The target is aspartate 1-decarboxylase.

Target sequence: MELSVLKAKIHRAVVTEADLHYVGSITIDQDLMDAAGLLSYEKVLVADIDNGNRLETYIIAGPRGSGIICLNGASARLVSPGDRVIVMAFCTMSPEEAKTHRPTVVFVDDKNVISEITYYEEHGMIG

Starting minibinder sequence: PAMDAYPSEEAAKRAFTAAHRRYLRLAKRRIRRHGGDKSAPETPEEEAAWAEWDFALEAVDEFKRERRRRRRRRRQ

In silico complex, binder last:
């Protein structure tokens, strides 16, 4: 039996731009990608906290230190600049591996600068 | 309140996006001038764009909170 478990997330990041005129992806500041252990072209689920929309897309790296979180293409119709989003990546593992697995959770401030990185998630954590 | 500086939530969102784009252009220029060194000190223009970005974001958040308050009151 293989489980799908949370690998990493970027928690409550601010959408900086939504661009309908580009290929469908999410551009993420490389510093955030490094902190979360995320790679270019990796598939992620994006949940918009402000409107409840959810979408699946892939990552393109943005400039380090920019704070960029830009939804491109069709994804841009589901979010607005200034919205808060949760970017989640998942992985598969055995139940035995899952017993010691700890997801990486990256918390950011209002400018998408990293404020905290944790390797666990408990009910009510905000950052 | 920051929201009072804008005629609408949409105007605040446009200002937020514009300030962020300006910051990105200035930061890219600064990094290029320093051979790719991202740790170089920010310029006064970058600091101004950052402040505009922060102010516009506060306004967007205020508009969203006010919209939510009005929706809750109408339901009650």
């Amino acid at each position: 039996m293989e489980l799908s478990v949370l690998k990493a997330k970027i928690h409550r990041a601010v959408v900086t731009e939504a661009d309908l005129h580009y290929v469908g992806s999410i551009t993420i500041d490389q510093d955030l990608m490094d902190a979360a252990g995320l790679l270019s072209y990796e598939k992620v689920l994006v949940a918009d906290i402000d409107n409840g929309n959810r979408l699946e897309t892939y990552i393109i790296a943005g400039p380090r230190g920019s704070g960029i979180i830009c939804l491109n293409g069709a994804s841009a119709r589901l979010v607005s600049p200034g919205d808060r989003v949760i970017v989640m990546a998942f992985c598969t593992m055995s139940p035995e591996e899952a017993k010691t697995h700890r997801p990486t959770v990256v918390f950011v401030d209002d400018k998408n600068v990293i404020s905290e990185i944790t390797y666990y998630e408990e009910h009510g954590m905000i950052g | 309140p920051a929201m009072d500086a804008y005629p609408s939530e949409e105007a605040a969102k446009r200002a937020f996006t514009a300030a962020h784009r300006r910051y990105l252009r200035l930061a890219k220029r600064r990094i290029r001038r320093h051979g790719g060194d991202k740790s170089a000190p920010e310029t006064p223009e970058e600091e101004a764009a950052w402040a505009e970005w922060d102010f516009a974001l506060e306004a967007v958040d205020e508009f969203k909170r006010e919209r939510r308050r009005r929706r809750r009151r109408r339901r009650q």

Nothing here was tested at the bench: the structures and all effects on binding are computed predictions.

## Design 1

The reference, meaning the best design so far, is initially the starting binder. Its L24, in helix 1, rests against target S66, and its D61, in helix 2, forms a salt bridge with target R84. What does L24A+D61N do?

Prediction: The design ranks worse and has no reliable pose. Alanine shortens a packing side chain and asparagine removes a charge, so either substitution could be responsible.

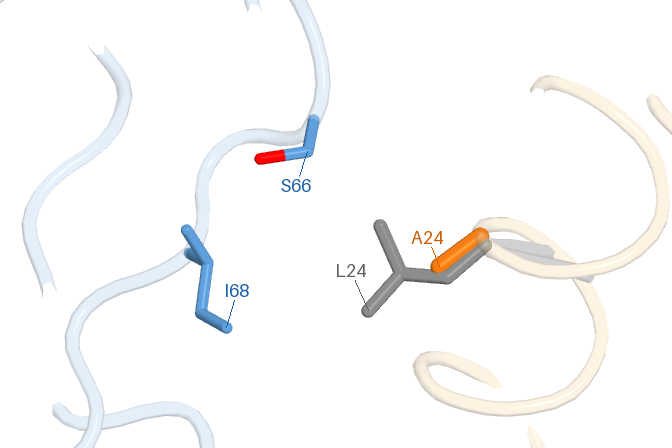
L24A near target S66 and I68, with the variant laid onto the earlier pose; close-ups show the old side chain gray, the new one orange and target residues blue. Each close-up shows one of several predicted models, with close polar atoms joined by dashes; a bond that most other predictions lack is treated as absent in the text.

## Design 2

Binder D54, in helix 2, lies against target K111 and forms a salt bridge with it. How does D54L compare?

Prediction: It ranks worse, and the model cannot place the binder with confidence. Leucine could cover the lysine's hydrocarbon stem but cannot pair with its charged tip, which suggests that the acid matters here.

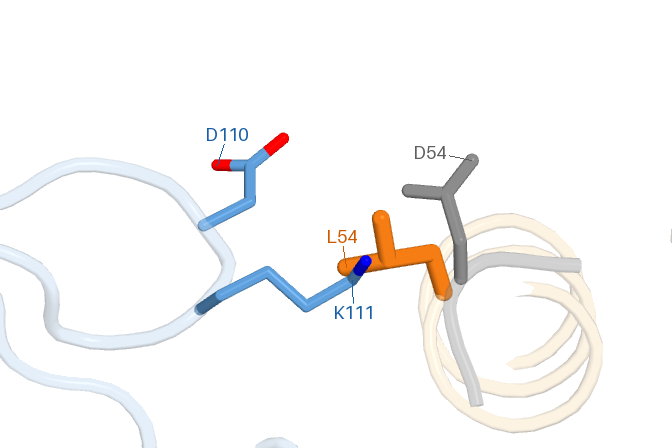
D54L near target D110 and K111, with the variant laid onto the earlier pose.

## Design 3

Binder Y6 sits in a loop and makes no lasting target contact, while W50, in helix 2, leans on target K111. What follows from Y6F+W50Y?

Prediction: This design ranks far better and becomes the reference, carrying both substitutions forward. Y50 still lies against K111 and adds a hydrogen bond to it, while F6 remains off the interface. Binder K38 also loses its close approach to the like-charged target R64. A ring with a polar tip plausibly suits the lysine, although neither substitution is tried alone.

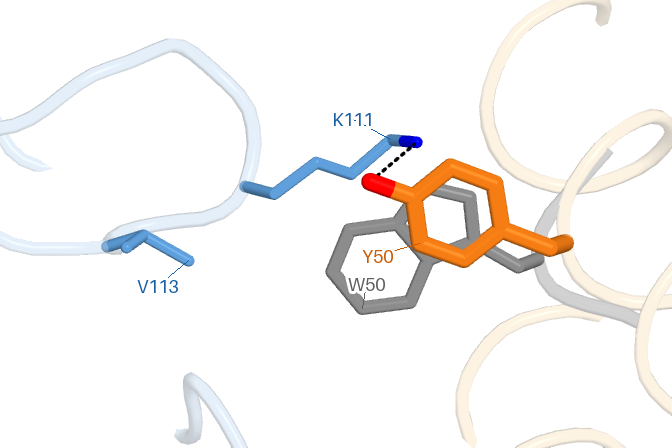
W50Y with target K111 and V113.

## Design 4

In helix 1, binder T17 hydrogen-bonds to the backbone of target T16 and touches target E17. What is the effect of T17R?

Prediction: The design ranks far worse. R17 touches E17 without forming a salt bridge, and the backbone bond is gone. Elsewhere, binder F16 gains contact with target V15, binder K64 stops packing against target D50, and binder K38 again approaches target R64. Threonine's short, hydroxyl-bearing side chain probably fits the backbone in a way arginine cannot.

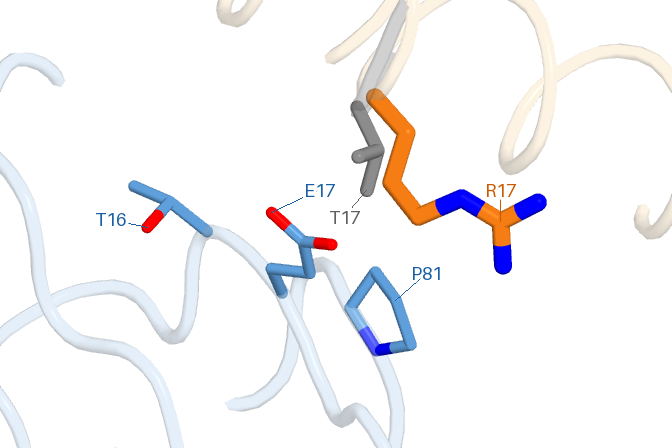
T17R with target T16, E17 and P81.

## Design 5

Binder Y50 lies along target K111 and hydrogen-bonds to it, and binder R68, further along helix 2, forms a salt bridge with target D50. How does Y50L+R68L fare?

Prediction: It ranks far worse. L50 only grazes K111, and L68 has no consistent partner. Binder K64 no longer packs against target D50, though binder D61 is relieved of its closeness to the acidic target D110. Both leucines give up polar interactions, a likely cost that cannot be divided between them.

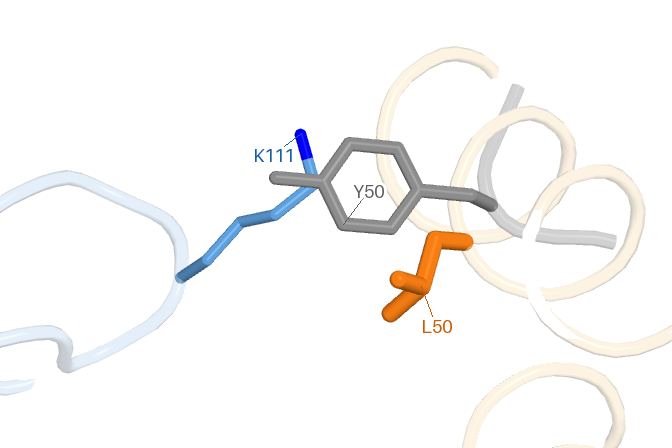
Y50L with target K111.

## Design 6

Binder T17 bonds to the backbone of target T16 and touches target E17, while binder L24 meets target S66. Where does T17N+L24H rank?

Prediction: Far worse than the reference, with no dependable pose. Asparagine may not reproduce threonine's hydrogen-bond geometry, and histidine puts a polar ring in place of a hydrophobic side chain. Either could upset the seating of helix 1.

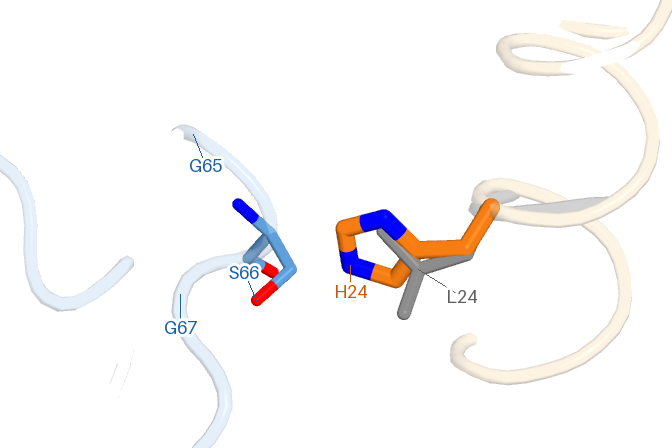
L24H near target G65, S66 and G67, with the variant laid onto the earlier pose.

## Design 7

Binder K13, in helix 1, touches target S80 and hydrogen-bonds to it. What does K13R change?

Prediction: The design ranks better, and R13 joins F6 and Y50 in the new reference. The arginine still touches S80, but trades that hydrogen bond for one to the backbone of target P81 and adds a salt bridge with target D83. Its broad guanidinium group can donate hydrogen bonds in several directions, which probably lets it serve both partners.

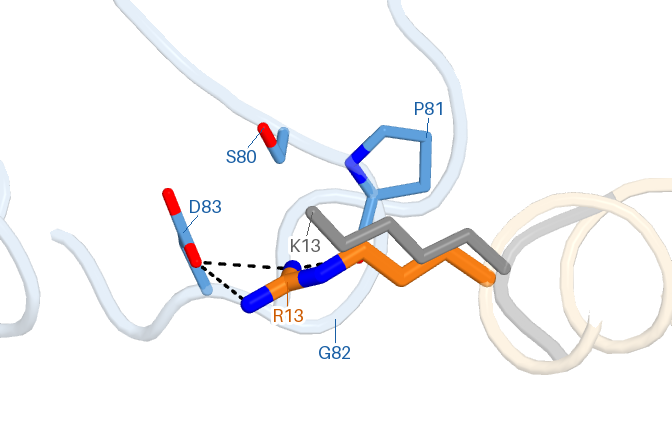
K13R with target S80, P81, G82 and D83.

## Design 8

Binder I31, in helix 1, has no regular contact with the target. Does I31V make a difference?

Prediction: The ranking is about level, and the reference keeps I31. Valine also stays off the interface, so trimming one carbon here appears to matter little.

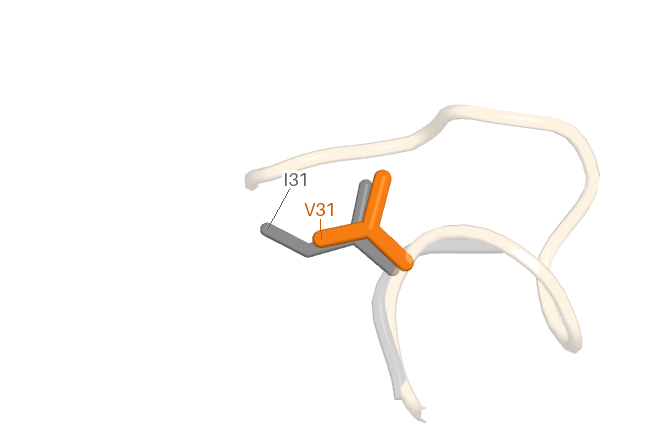
I31V, with no target residue near enough to draw.

## Design 9

Binder R13 engages target S80, D83 and the P81 backbone, while the binder's loop residue K38 has no stable partner on the target. What comes of R13K+K38Y?

Prediction: The pair ranks far worse. K13 retains only packing against S80, Y38 finds no lasting contact, and binder L24 loses touch with target I68. Undoing the substitution of design 7 probably explains part of the drop, but K38Y may add to it.

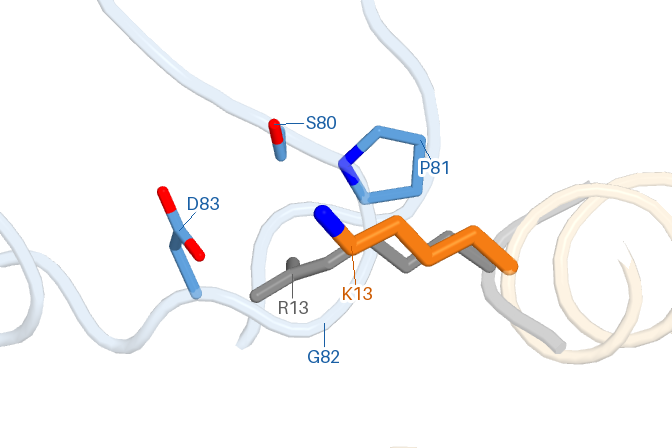
R13K with target S80, P81, G82 and D83.

## Design 10

Neither Y23 nor A27, both in the binder's helix 1, consistently touches the target. How does Y23F+A27L compare?

Prediction: It ranks far worse, and the binder adopts a different pose. L27 lies against target Y41 and I60, and F23 brushes I60. The added hydrophobic surface may favor another placement, so these contacts are not simple additions to the existing interface.

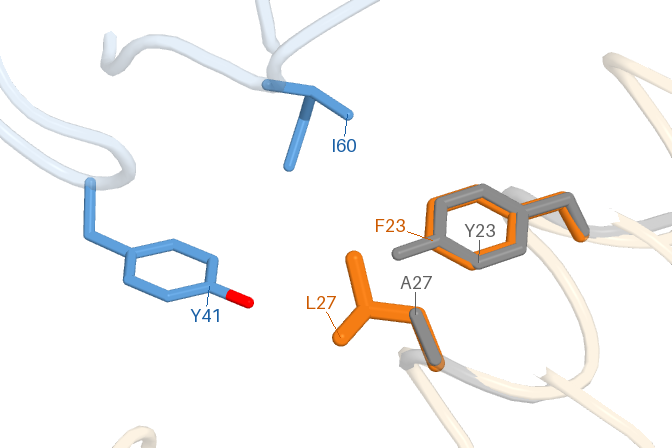
Y23F+A27L with target Y41 and I60, with the old binder laid onto the new pose.

## Design 11

Binder R13 contacts target S80, P81 and D83, whereas binder A27 has no steady partner. What happens with R13K+A27L?

Prediction: This combination ranks worse. K13 keeps S80 but loses the backbone bond and the salt bridge. L27 reaches target S66, binder L24 exchanges target I68 for P63, and binder K38 touches target R64. The new packing seemingly fails to repay the loss of arginine, though leucine may carry a cost of its own.

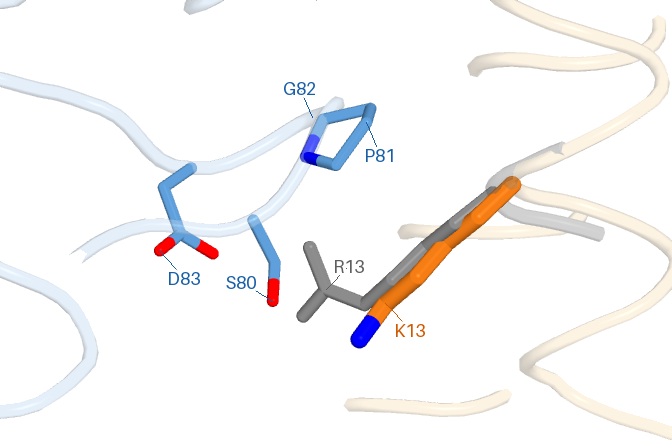
R13K with target S80, P81, G82 and D83.

## Design 12

Binder A27 and K38 both lack persistent target contacts in the reference. What is the result of A27L+K38Y?

Prediction: The design ranks far worse and docks differently. L27 meets target Y41, and Y38 lies against target Y41 and Y58. As in design 10, hydrophobic additions may draw the binder toward Y41. A27L does not force that move, since design 11 contains it without such a shift.

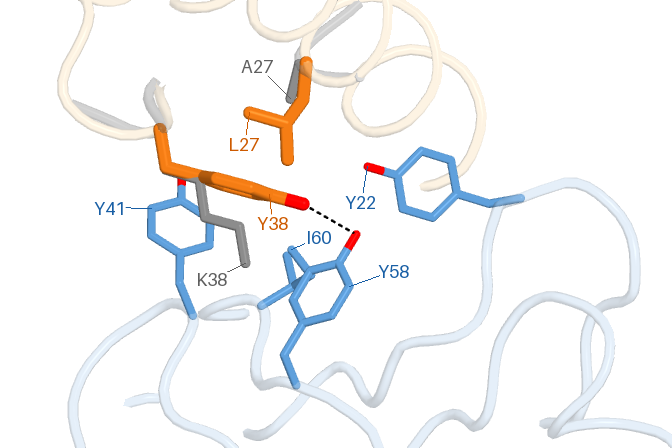
A27L+K38Y with target Y22, Y41, Y58 and I60, with the old binder laid onto the new pose.

## Design 13

Binder D61 forms a salt bridge with target R84 but also sits near the like-charged target D110. How does D61Q fare?

Prediction: It ranks far worse. Q61 makes only glancing contact with R84, and binder Y50 stops packing against target K111. The salt bridge appears to be worth more than relief from the neighboring acid, a reading that also fits the neutral asparagine in design 1.

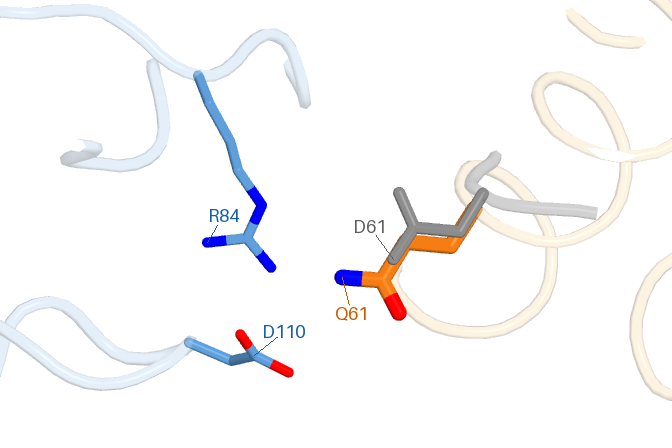
D61Q with target R84 and D110.

## Design 14

Binder E10, early in helix 1, makes no sustained contact with the target. What does E10Q do?

Prediction: The ranking is essentially unchanged, and E10 stays in the reference. Q10 has no partner either. In contrast to position 61, this acid has no salt bridge with the target to lose, which may be why neutralizing it matters so little.

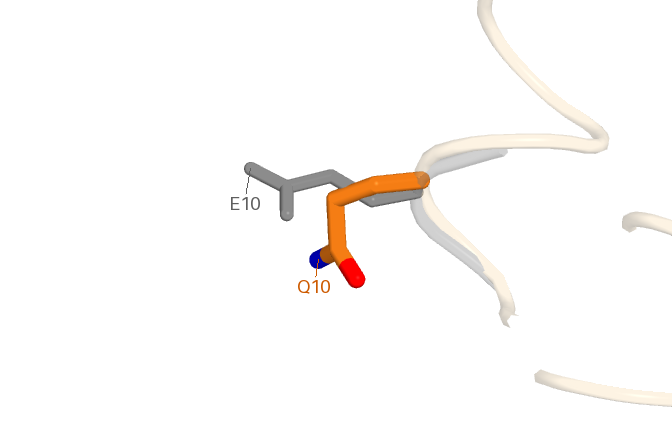
E10Q, with no target residue near enough to draw.

## Design 15

Binder R13 interacts with target S80, P81 and D83, and V60, in the binder's helix 2, just grazes target G82. Where does R13Y+V60F stand?

Prediction: It ranks far worse, and its placement is uncertain. Tyrosine cannot form the salt bridge with D83, and phenylalanine may be too bulky beside G82. Their separate effects remain unknown.

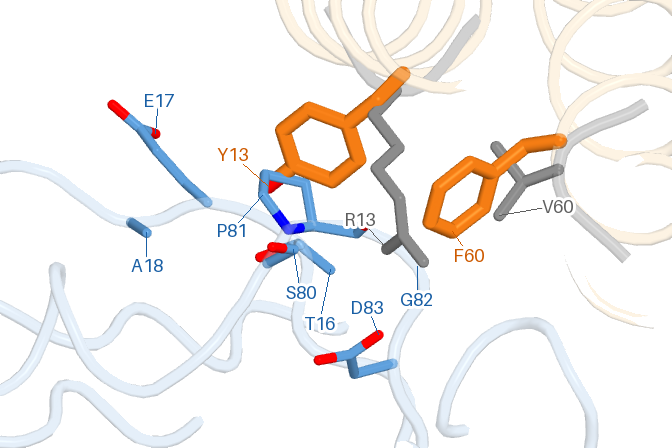
R13Y+V60F near target T16, E17, A18, S80, P81, G82 and D83, with the variant laid onto the earlier pose.

## Design 16

Binder F16, in helix 1, nestles against target V14, T16, P81 and G82. What follows from F16P?

Prediction: The design ranks far worse, with no trustworthy pose. Proline removes the aromatic ring and lacks the backbone NH that a helix needs. Lost packing and a distorted helix are both plausible causes.

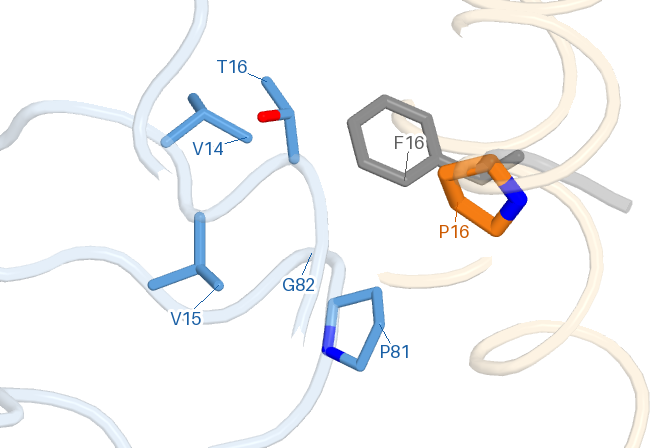
F16P with target V14, V15, T16, P81 and G82.

## Design 17

Binder T17 still bonds to the backbone of target T16 and touches target E17. How does T17R fare now that the reference carries R13?

Prediction: It ranks worse, a smaller drop than in design 4. R17 lies against target E17 and P81, again with neither the backbone bond nor a salt bridge. The extra packing apparently does not replace threonine's hydrogen bond.

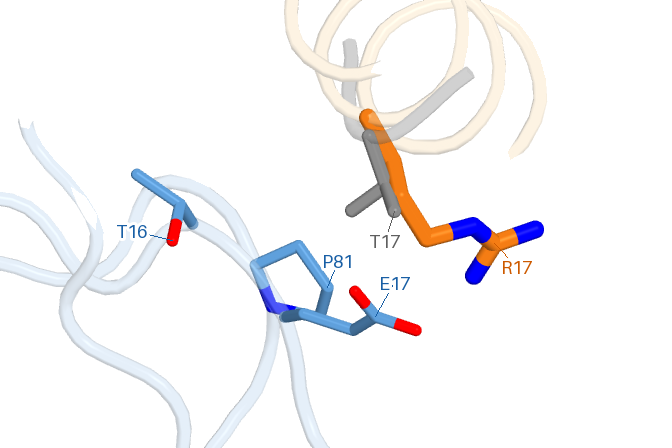
T17R with target T16, E17 and P81.

## Design 18

Binder T17 has the same partners, target E17 and the T16 backbone. What is the effect of T17H?

Prediction: This design ranks far worse and yields no convincing pose. Histidine can form hydrogen bonds, but its ring has a different size and reach. Together with the arginine and asparagine variants, this suggests that the site needs threonine's particular geometry as well as polarity.

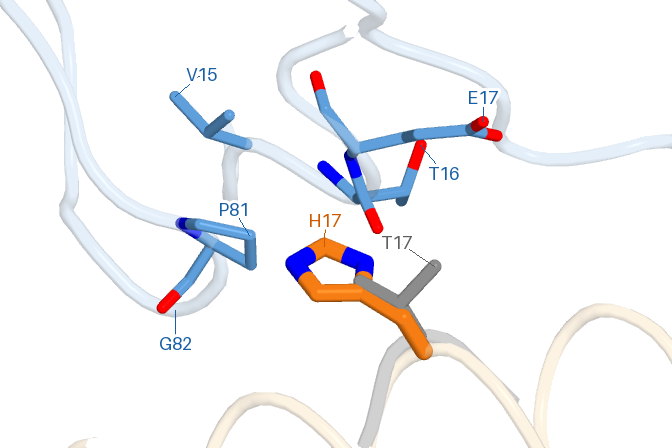
T17H near target V15, T16, E17, P81 and G82, with the variant laid onto the earlier pose.

## What the target wants

The best design overall is design 7, carrying Y6F+K13R+W50Y. It ranks far better than the start, and its interface is predicted with confidence.

Final sequence: PAMDAFPSEEAARRAFTAAHRRYLRLAKRRIRRHGGDKSAPETPEEEAAYAEWDFALEAVDEFKRERRRRRRRRRQ

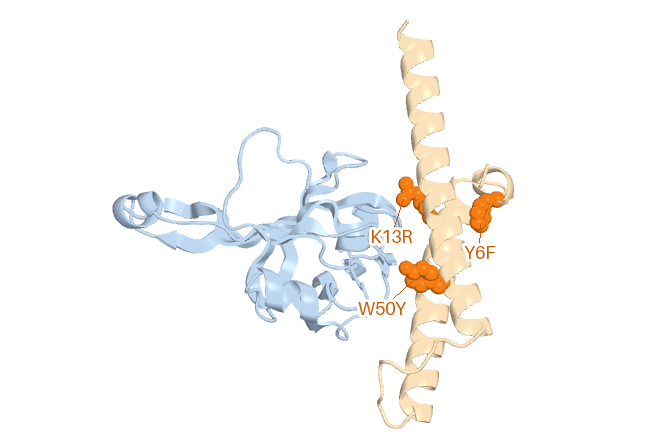
The whole final complex, with the target pale blue, the binder pale orange and side chains that differ from the start as orange spheres.

On binder helix 1, the predictions favor arginine at 13 for target D83 and the P81 backbone, and threonine at 17 for the target's T16 backbone. Phenylalanine at 16 covers target V14, T16, P81 and G82, and leucine at 24 meets target S66 and I68. Binder H20 bonds to the target's S66 backbone and binder R21 pairs with target E17, though neither is varied.

On helix 2, they favor acids at 54 and 61, facing target K111 and R84. Binder Y50 and W53 provide aromatic packing against K111, although Y50's hydrogen bond is not seen in the final model. Binder L57 rests against target V14 and D110, and the basic binder residues K64 and R68 pair with target D50. Of these, W53, L57 and K64 are never substituted, and R68 only in a pair.

The predictions argue against neutralizing salt-bridging residues, enlarging T17 or putting proline at 16. Bulkier residues at 27, 38 and 60 also accompany worse rankings, though always alongside another substitution. The conservative changes at 10 and 31, away from the interface, appear to be tolerated but bring no gain.